Designing a minibinder against a RelE/ParE family toxin

The target is a RelE/ParE family toxin from a type II toxin-antitoxin system of Coriobacteriia, possibly one domain of the full protein. The binding site spans a strand surface bearing Trp70, Met77, Phe79 and Ile93, flanked by loops around His58 to Tyr68 and Gly95 to Arg97.

Target sequence: MSRQYRLQYLPLFWDDLEQAVFYVRDVLKNPAAAERLLDRTEEAILEHAKAPTIAQVHKTTRNRPLPYHWFAVGNYMVFYVVMGDVMEVRRFIYGARDLTKMLP

Starting binder sequence: GSSSKEIYGRLPPEEQALFNTFNMASNLKEYYEKKEPLSEEEEWLKDAAEDIVEDSREKLIEDYGYSEEEIEEIVEELN

Backbone model:
Amino acid sequence: MSRQYRLQYLPLFWDDLEQAVFYVRDVLKNPAAAERLLDRTEEAILEHAKAPTIAQVHKTTRNRPLPYHWFAVGNYMVFYVVMGDVMEVRRFIYGARDLTKMLP
Amino acid sequence: GSSSKEIYGRLPPEEQALFNTFNMASNLKEYYEKKEPLSEEEEWLKDAAEDIVEDSREKLIEDYGYSEEEIEEIVEELN
């Protein structure tokens, strides 16, 4: 509560998310699951925005000037960085074994 | 174990999350290991996946006491 973080989204994050929603809603023909995925993703991002640096920094980020953070939403990984008072959400990546079906 | 998902489903939530994390990062790492050439963004994701695999494996072993064989068996339930 003592610190407020502004949410910012990389354009590529929206492309990732749209592809995932299209797949679940239109290919899997499951609009209810697509809606739940969107709701869960938003809820998780807002929750992490309360304290975005509590999540562990990955050990091999020393070649990156800006370490990344991440969390899971179902079978997806959400990657973000923290830049001062900004939490910038960068990627929404499918993590299930059959990646070739999702990542043409 | 006779039921593939029975062990995973009975684990505490934080252990379920850690196994799920390990599994997803392993899948992403494996995918990009087979793909050439990788874009700069794909190299970023591959590097991130490798870090997450090692970090999650280390936590499962050191913090929760799993053996590598147990980790492999439980991850097979997720795939």

The 79-residue binder meets this site mainly through helices 2 and 3. Each variant is built on the working design, the best so far, and compared with it; mutations always refer to the binder. All structures and outcomes here come from computation, and none from measurement.

Tyr31Arg, in helix 2, is predicted to be helpful. The tyrosine packs against target Leu99, Thr100 and Leu103. The arginine keeps Leu99 and hydrogen bonds to the backbone of target Tyr94 and Ala96, so its long, donor-rich side chain may suit the exposed carbonyls there. Arg31 enters the working design.

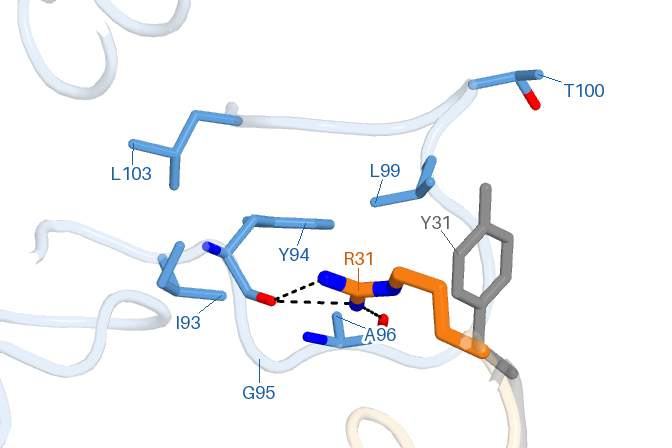
Tyr31Arg near target Tyr94, Ala96 and Leu99, with the old side chain gray, the new one orange and target residues blue. The close-ups each come from a single predicted structure, whose polar contacts are dashed; a bond that most other predictions lack is treated as absent in the text.

Asn27His with Lys59Glu ranks about the same and is not kept. In helix 2, histidine still rests on target Ala96 and Arg97 but lacks the asparagine's hydrogen bond to the Gly95 backbone. Binder position 59, in helix 3, makes no lasting contact either way. New salt bridges from binder Asp51 and Glu54 to target Arg62 may offset the lost bond.

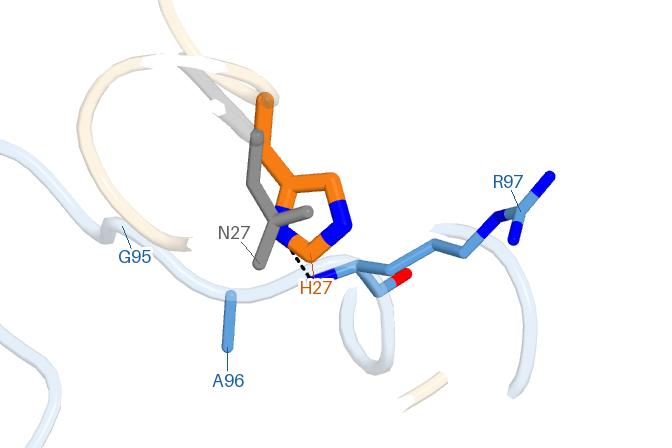
Asn27His beside target Gly95, Ala96 and Arg97.

Asp47Ala with Ile52Asp, both in helix 3, ranks far worse, and the binder can no longer be placed reliably. Asp47 only grazes target Arg64, whereas Ile52 lies against target Tyr68, Trp70 and Phe79. Burying a carboxylate among these rings is the likelier cause, although the mutations are not separated.

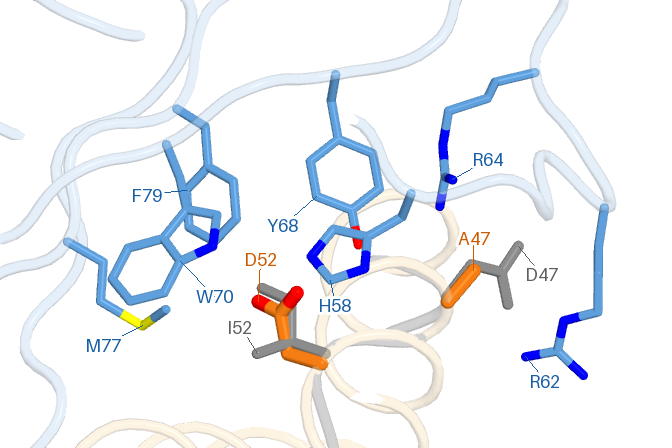
Ile52Asp and Asp47Ala overlaid on the working design's pose, with target Arg64, Tyr68, Trp70 and Phe79.

For Arg31Leu with Asp51Asn, the predicted effect is negative. Leucine cannot form the arginine's hydrogen bonds and loses steady contact with the target. In helix 3, Asn51 touches target Tyr68 but gives up the aspartate's packing on Thr60 and salt bridge with Arg64. Either loss could contribute.

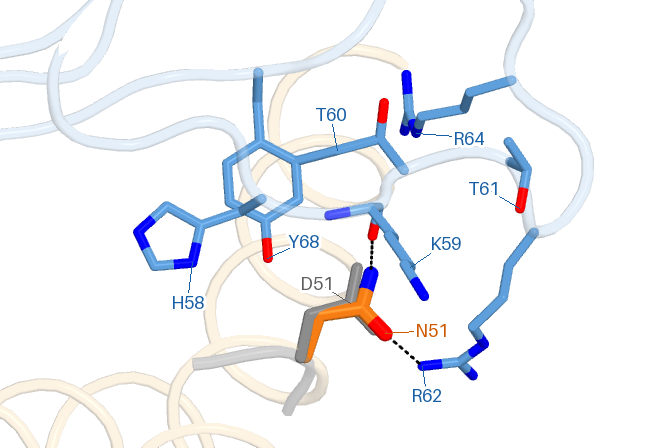
Asp51Asn near target Thr60, Arg64 and Tyr68.

Asn79Trp, at the binder's C-terminus, is predicted to be harmless but brings no gain. Packing on target Arg97 gives way to a backbone hydrogen bond with that residue, an interaction that needs no particular side chain. The working design keeps Asn79.

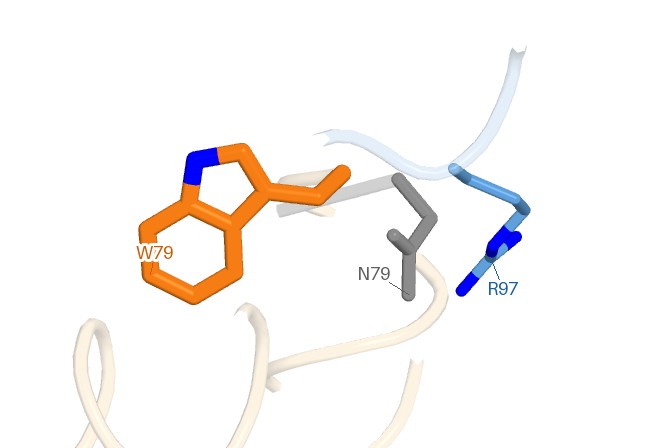
Asn79Trp beside target Arg97.

Glu50Gln, in helix 3, leaves the ranking essentially unchanged and is set aside. Neither side chain engages the target steadily, so the charge seems to matter little. Binder Trp44 picks up a contact with target Arg90, to no evident benefit.

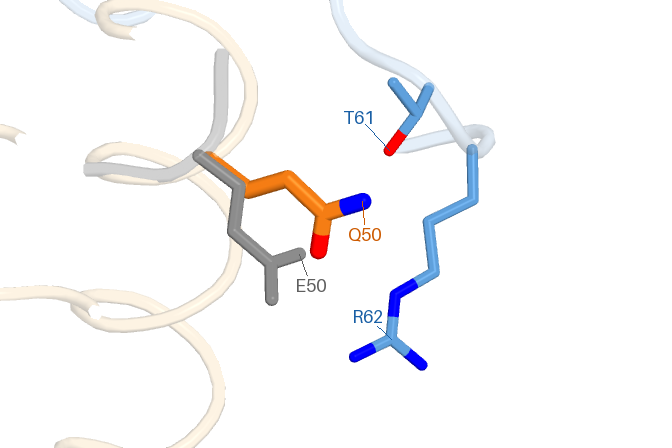
Glu50Gln with target Thr61 and Arg62.

Glu41Arg with Asp55Glu is predicted to be very harmful, leaving no trustworthy binding pose. Both sit in helix 3, where Glu41 packs on target Leu12 and Asp55 brushes target His58. Placing a positive charge near target Arg91 could be unfavorable, but these modest contacts do not account for so large a drop.

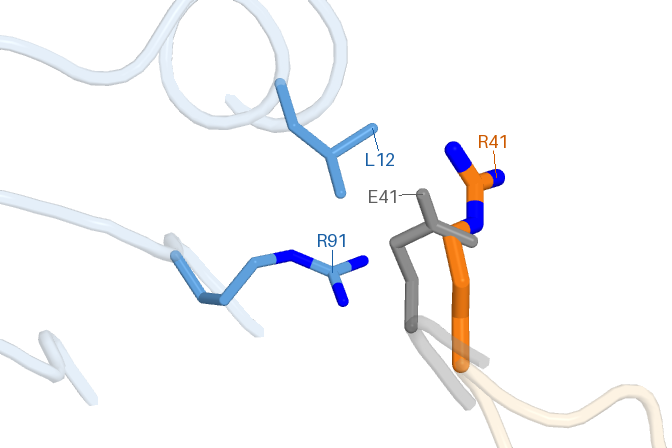
Glu41Arg overlaid on the working design's pose, with target Leu12 and Arg91.

Asp55Trp with Asn79Trp ranks better. Where the aspartate hardly reaches target His58, Trp55 packs against target His58, Lys59 and Trp70. Binder Asp51 also gains packing on target Leu66 and a hydrogen bond to Tyr68. Binder Trp79 only skims target Arg97 and was neutral alone, so the gain probably comes from the broad indole ring at position 55. Both mutations are carried forward.

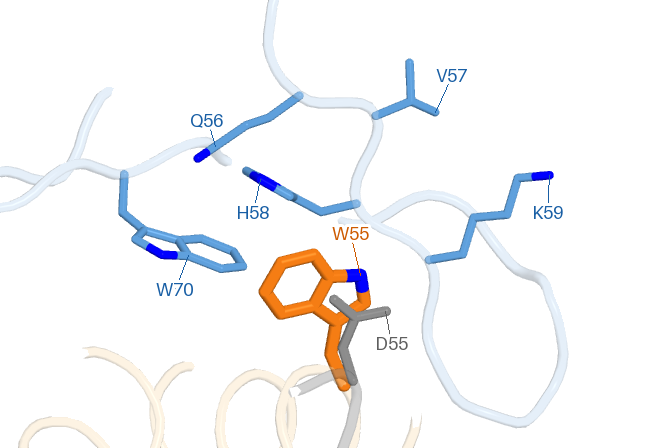
Asp55Trp among target His58, Lys59 and Trp70.

Glu41Asp with Asp51His has a neutral predicted effect and is not adopted. The shorter acid still touches target Leu12. His51 preserves the contact with target Leu66 and the hydrogen bond to Tyr68, and also packs on that tyrosine. A negative charge thus appears dispensable at binder position 51.

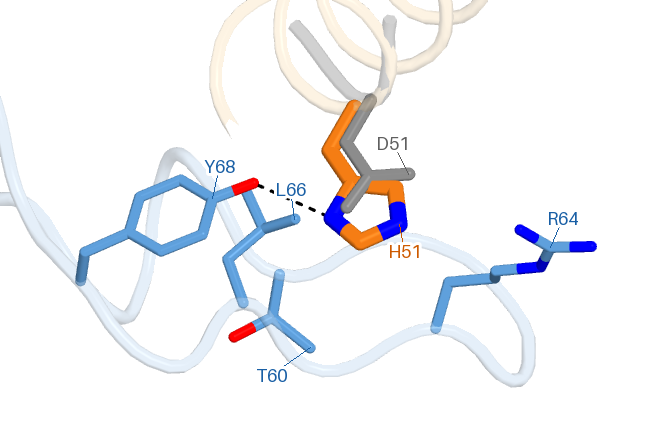
Asp51His near target Leu66 and Tyr68.

With Trp79Phe, the ranking holds about level. The tryptophan's faint contact with target Arg97 disappears, which supports the view that the terminal side chain contributes little. Trp79 stays.

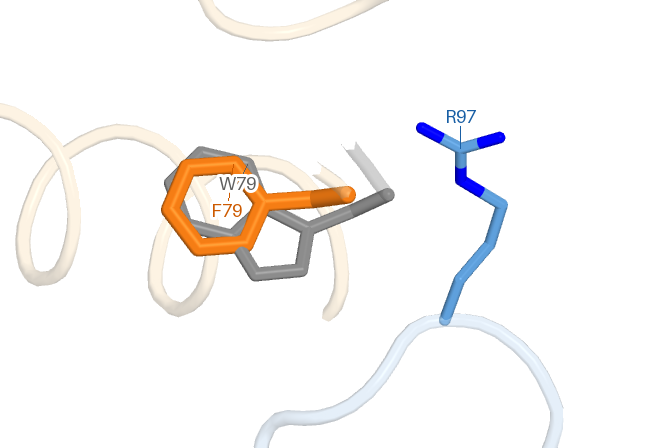
Trp79Phe with target Arg97.

The predicted effect of Lys59Ile with Glu69Lys is positive, and both join the working design. Ile59 lightly touches target His58, where the lysine had no stable contact, while binder position 69, in helix 4, makes none before or after. Elsewhere, binder Glu14 meets target His58, binder Trp55 meets target Leu66, and binder Glu58 forms a salt bridge with target Arg64. The benefit may come from better seating against this loop, but neither mutation can be credited alone.

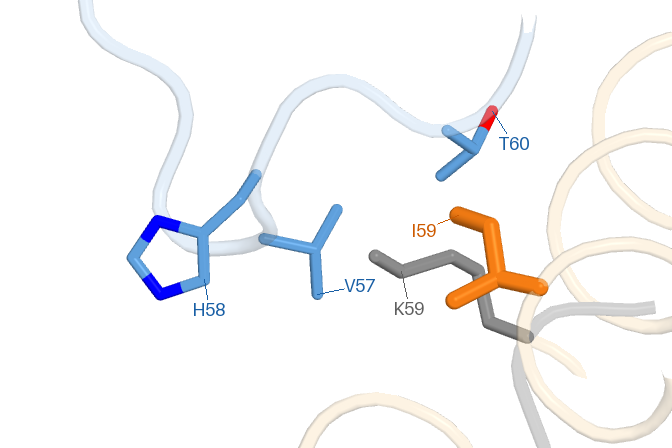
Lys59Ile near target Val57, His58 and Thr60.

Glu14Ile with Ala17Glu, both in helix 2, ranks worse. Glu14 packs on and hydrogen bonds to target His58, and isoleucine does neither; binder position 17 stays out of contact. The salt bridge from binder Glu58 to target Arg64 also goes, as does packing on target Leu66. Despite a new salt bridge from binder Asp51 to target Arg62, the hold on this loop seems looser.

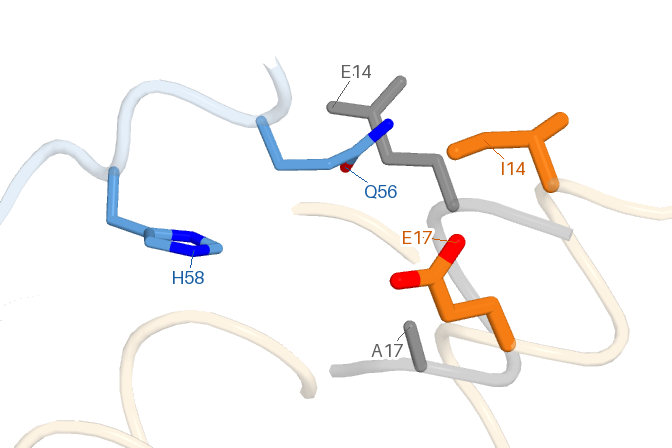
Glu14Ile and Ala17Glu with target Gln56 and His58.

Arg31Phe is predicted to make little difference, so the arginine remains. The ring exchanges hydrogen bonds to the backbone of target Tyr94 and Ala96 for packing across Leu99, Thr100 and Leu103, and binder Leu28 also reaches target Leu99. In this background, aromatic packing appears to be a fair substitute for the polar contacts.

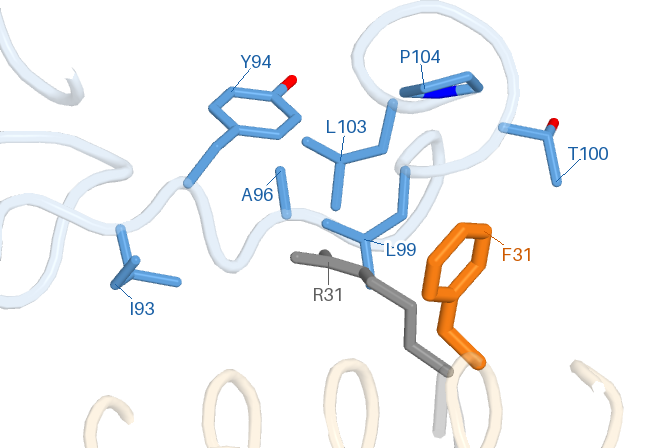
Arg31Phe among target Tyr94, Ala96, Leu99, Thr100 and Leu103.

Met24Val with Asn27Ile ranks much worse and yields no dependable pose. Met24, in helix 2, reaches target Asn75, Met77 and Gly95, while Asn27 hydrogen bonds to the Gly95 backbone. Valine is shorter than methionine, isoleucine has no side-chain donor, and both are beta-branched residues that fit helices less readily. Any of these differences could be responsible.

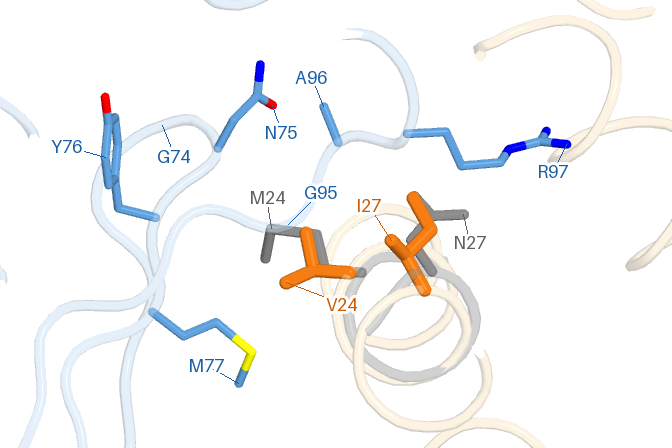
Met24Val and Asn27Ile near target Asn75, Met77, Gly95 and Arg97.

Thr21Val with Arg31Tyr is predicted to be harmful. In helix 2, valine packs on target Trp70 as threonine does, but lacks its hydroxyl. Tyr31 covers target Leu99, Thr100 and Leu103, and hydrogen bonds to the backbone of Leu103 and Pro104 in place of Tyr94 and Ala96. Binder Trp55 loses target Leu66, but with other contacts gained, the reason for the decline is unclear.

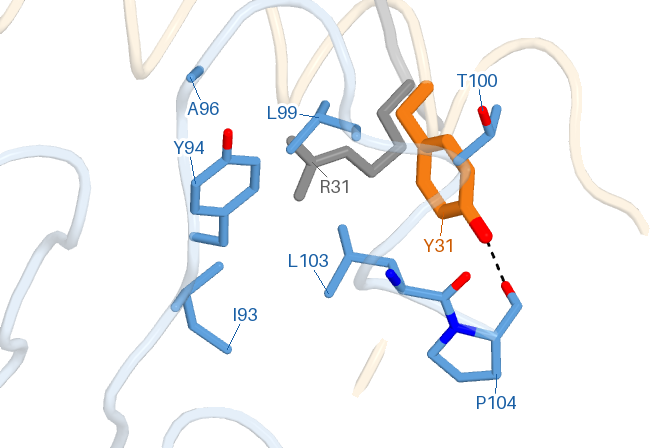
Arg31Tyr near target Leu99, Thr100, Leu103 and Pro104.

Ile7Leu with Arg31Tyr ranks on a par with the working design and is not retained. Binder position 7, in helix 1, has no regular target contact, and Tyr31 again trades the arginine's hydrogen bonds for packing on target Leu99, Thr100 and Leu103. Arginine's early advantage over tyrosine therefore seems to depend on context. The result also points, without proof, to Thr21Val as the liability in the previous variant.

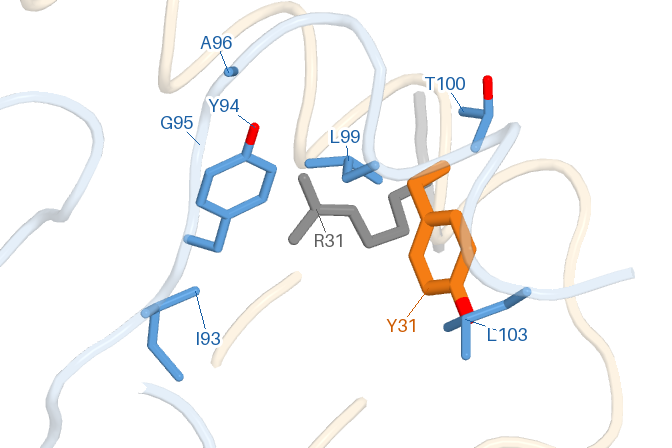
Arg31Tyr with target Tyr94, Ala96, Leu99 and Leu103.

For Ile52Gln with Trp55Tyr, the predicted effect is strongly negative. Gln52 forms hydrogen bonds with target Tyr68 and Trp70 but loses the isoleucine's contact with Phe79. Tyr55 keeps target Leu66 and loses Trp70, and binder Asp51 lets go of target Leu66 and Tyr68. The hydrogen bonds apparently cannot replace nonpolar packing on this aromatic patch, though each mutation's share is unknown.

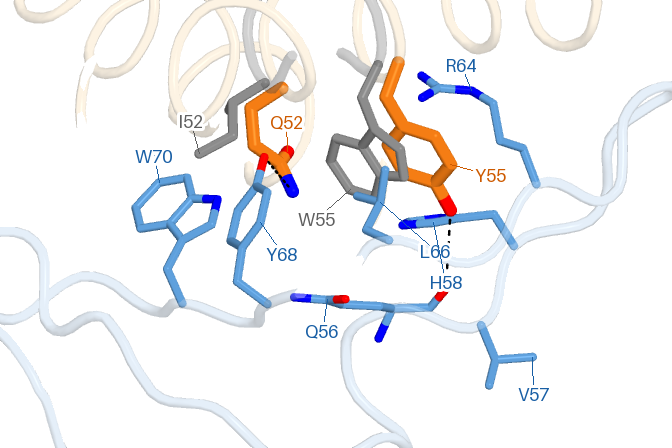
Ile52Gln and Trp55Tyr among target Leu66, Tyr68 and Trp70.

Met24Ile with Asp47Glu ranks worse. Isoleucine touches the same target residues as methionine, Asn75, Met77 and Gly95, while Glu47 loses the aspartate's slight contact with target Tyr68. Other contacts with target Leu12, His58 and Arg91 drop away. A branched side chain at binder position 24 may shift how the helices sit, but the pair leaves this uncertain.

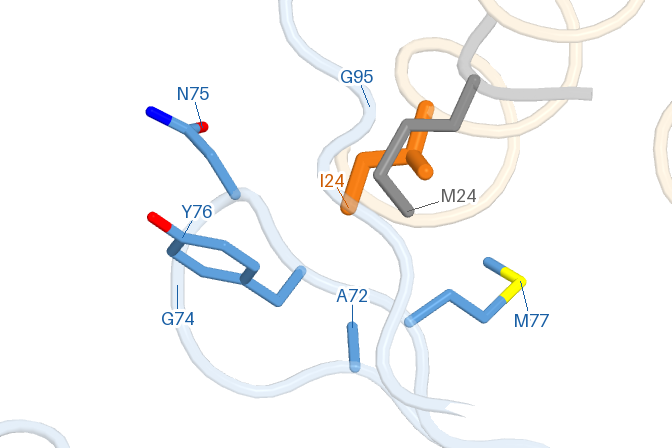
Met24Ile near target Asn75, Met77 and Gly95.

Lys5Glu with Asp51Trp is predicted to be helpful, and both are kept. Binder position 5, in helix 1, has no steady contact in either form. Trp51 gives up the aspartate's hydrogen bond to target Tyr68 and spreads over Leu66, Pro67, Tyr68 and Trp70. Binder Ala48, Ile52 and Trp55 each cede a contact in that area, while binder Glu30 gains a salt bridge with target Arg97. The large ring plausibly covers this nonpolar surface better than the smaller residues tried, although its effect is not isolated.

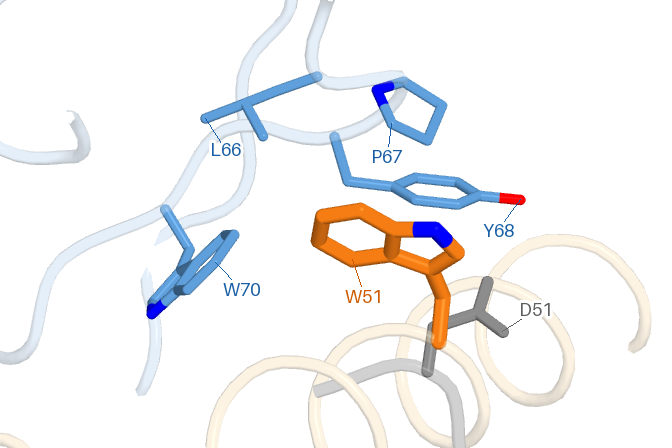
Asp51Trp against target Leu66, Pro67, Tyr68 and Trp70.

This last variant is the best overall, carrying Lys5Glu, Tyr31Arg, Asp51Trp, Asp55Trp, Lys59Ile, Glu69Lys and Asn79Trp. It ranks far better than the start, and its interface is predicted with confidence.

Final binder sequence: GSSSEEIYGRLPPEEQALFNTFNMASNLKERYEKKEPLSEEEEWLKDAAEWIVEWSREILIEDYGYSEKEIEEIVEELW

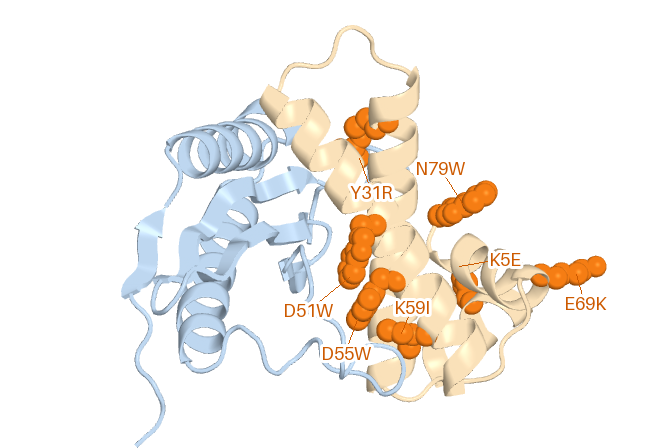
The final complex, with the target pale blue, the binder pale orange and side chains that differ from the start as orange spheres.

The predictions favor a binder that covers target Tyr68, Trp70, Phe79 and Ile93 with nonpolar side chains. Binder Trp44, Leu45, Ala48 and Leu28 do this throughout and are never mutated. Beside them, the preferred arrangement is a hydrophobic Ile52 with large aromatic rings at positions 51 and 55, extending the packing to target Leu66, Pro67 and His58. In helix 2, the predictions favor keeping Thr21 against target Trp70, the flexible Met24 against target Met77, and Asn27 by the target Gly95 backbone, where histidine also seems tolerated. Binder position 31 accepts either arginine for backbone hydrogen bonds or an aromatic ring for packing on target Leu99 and Leu103. At the rim, binder Glu30 and Glu58 pair with target Arg97 and Arg64, while the side chains at binder positions 50 and 79 appear to matter little.

The changes to avoid, all inferred from paired mutations, are polar or charged residues at binder position 52, beta-branched residues at 24, leucine at 31, loss of Glu14 beside target His58, and possibly a positive charge at binder position 41.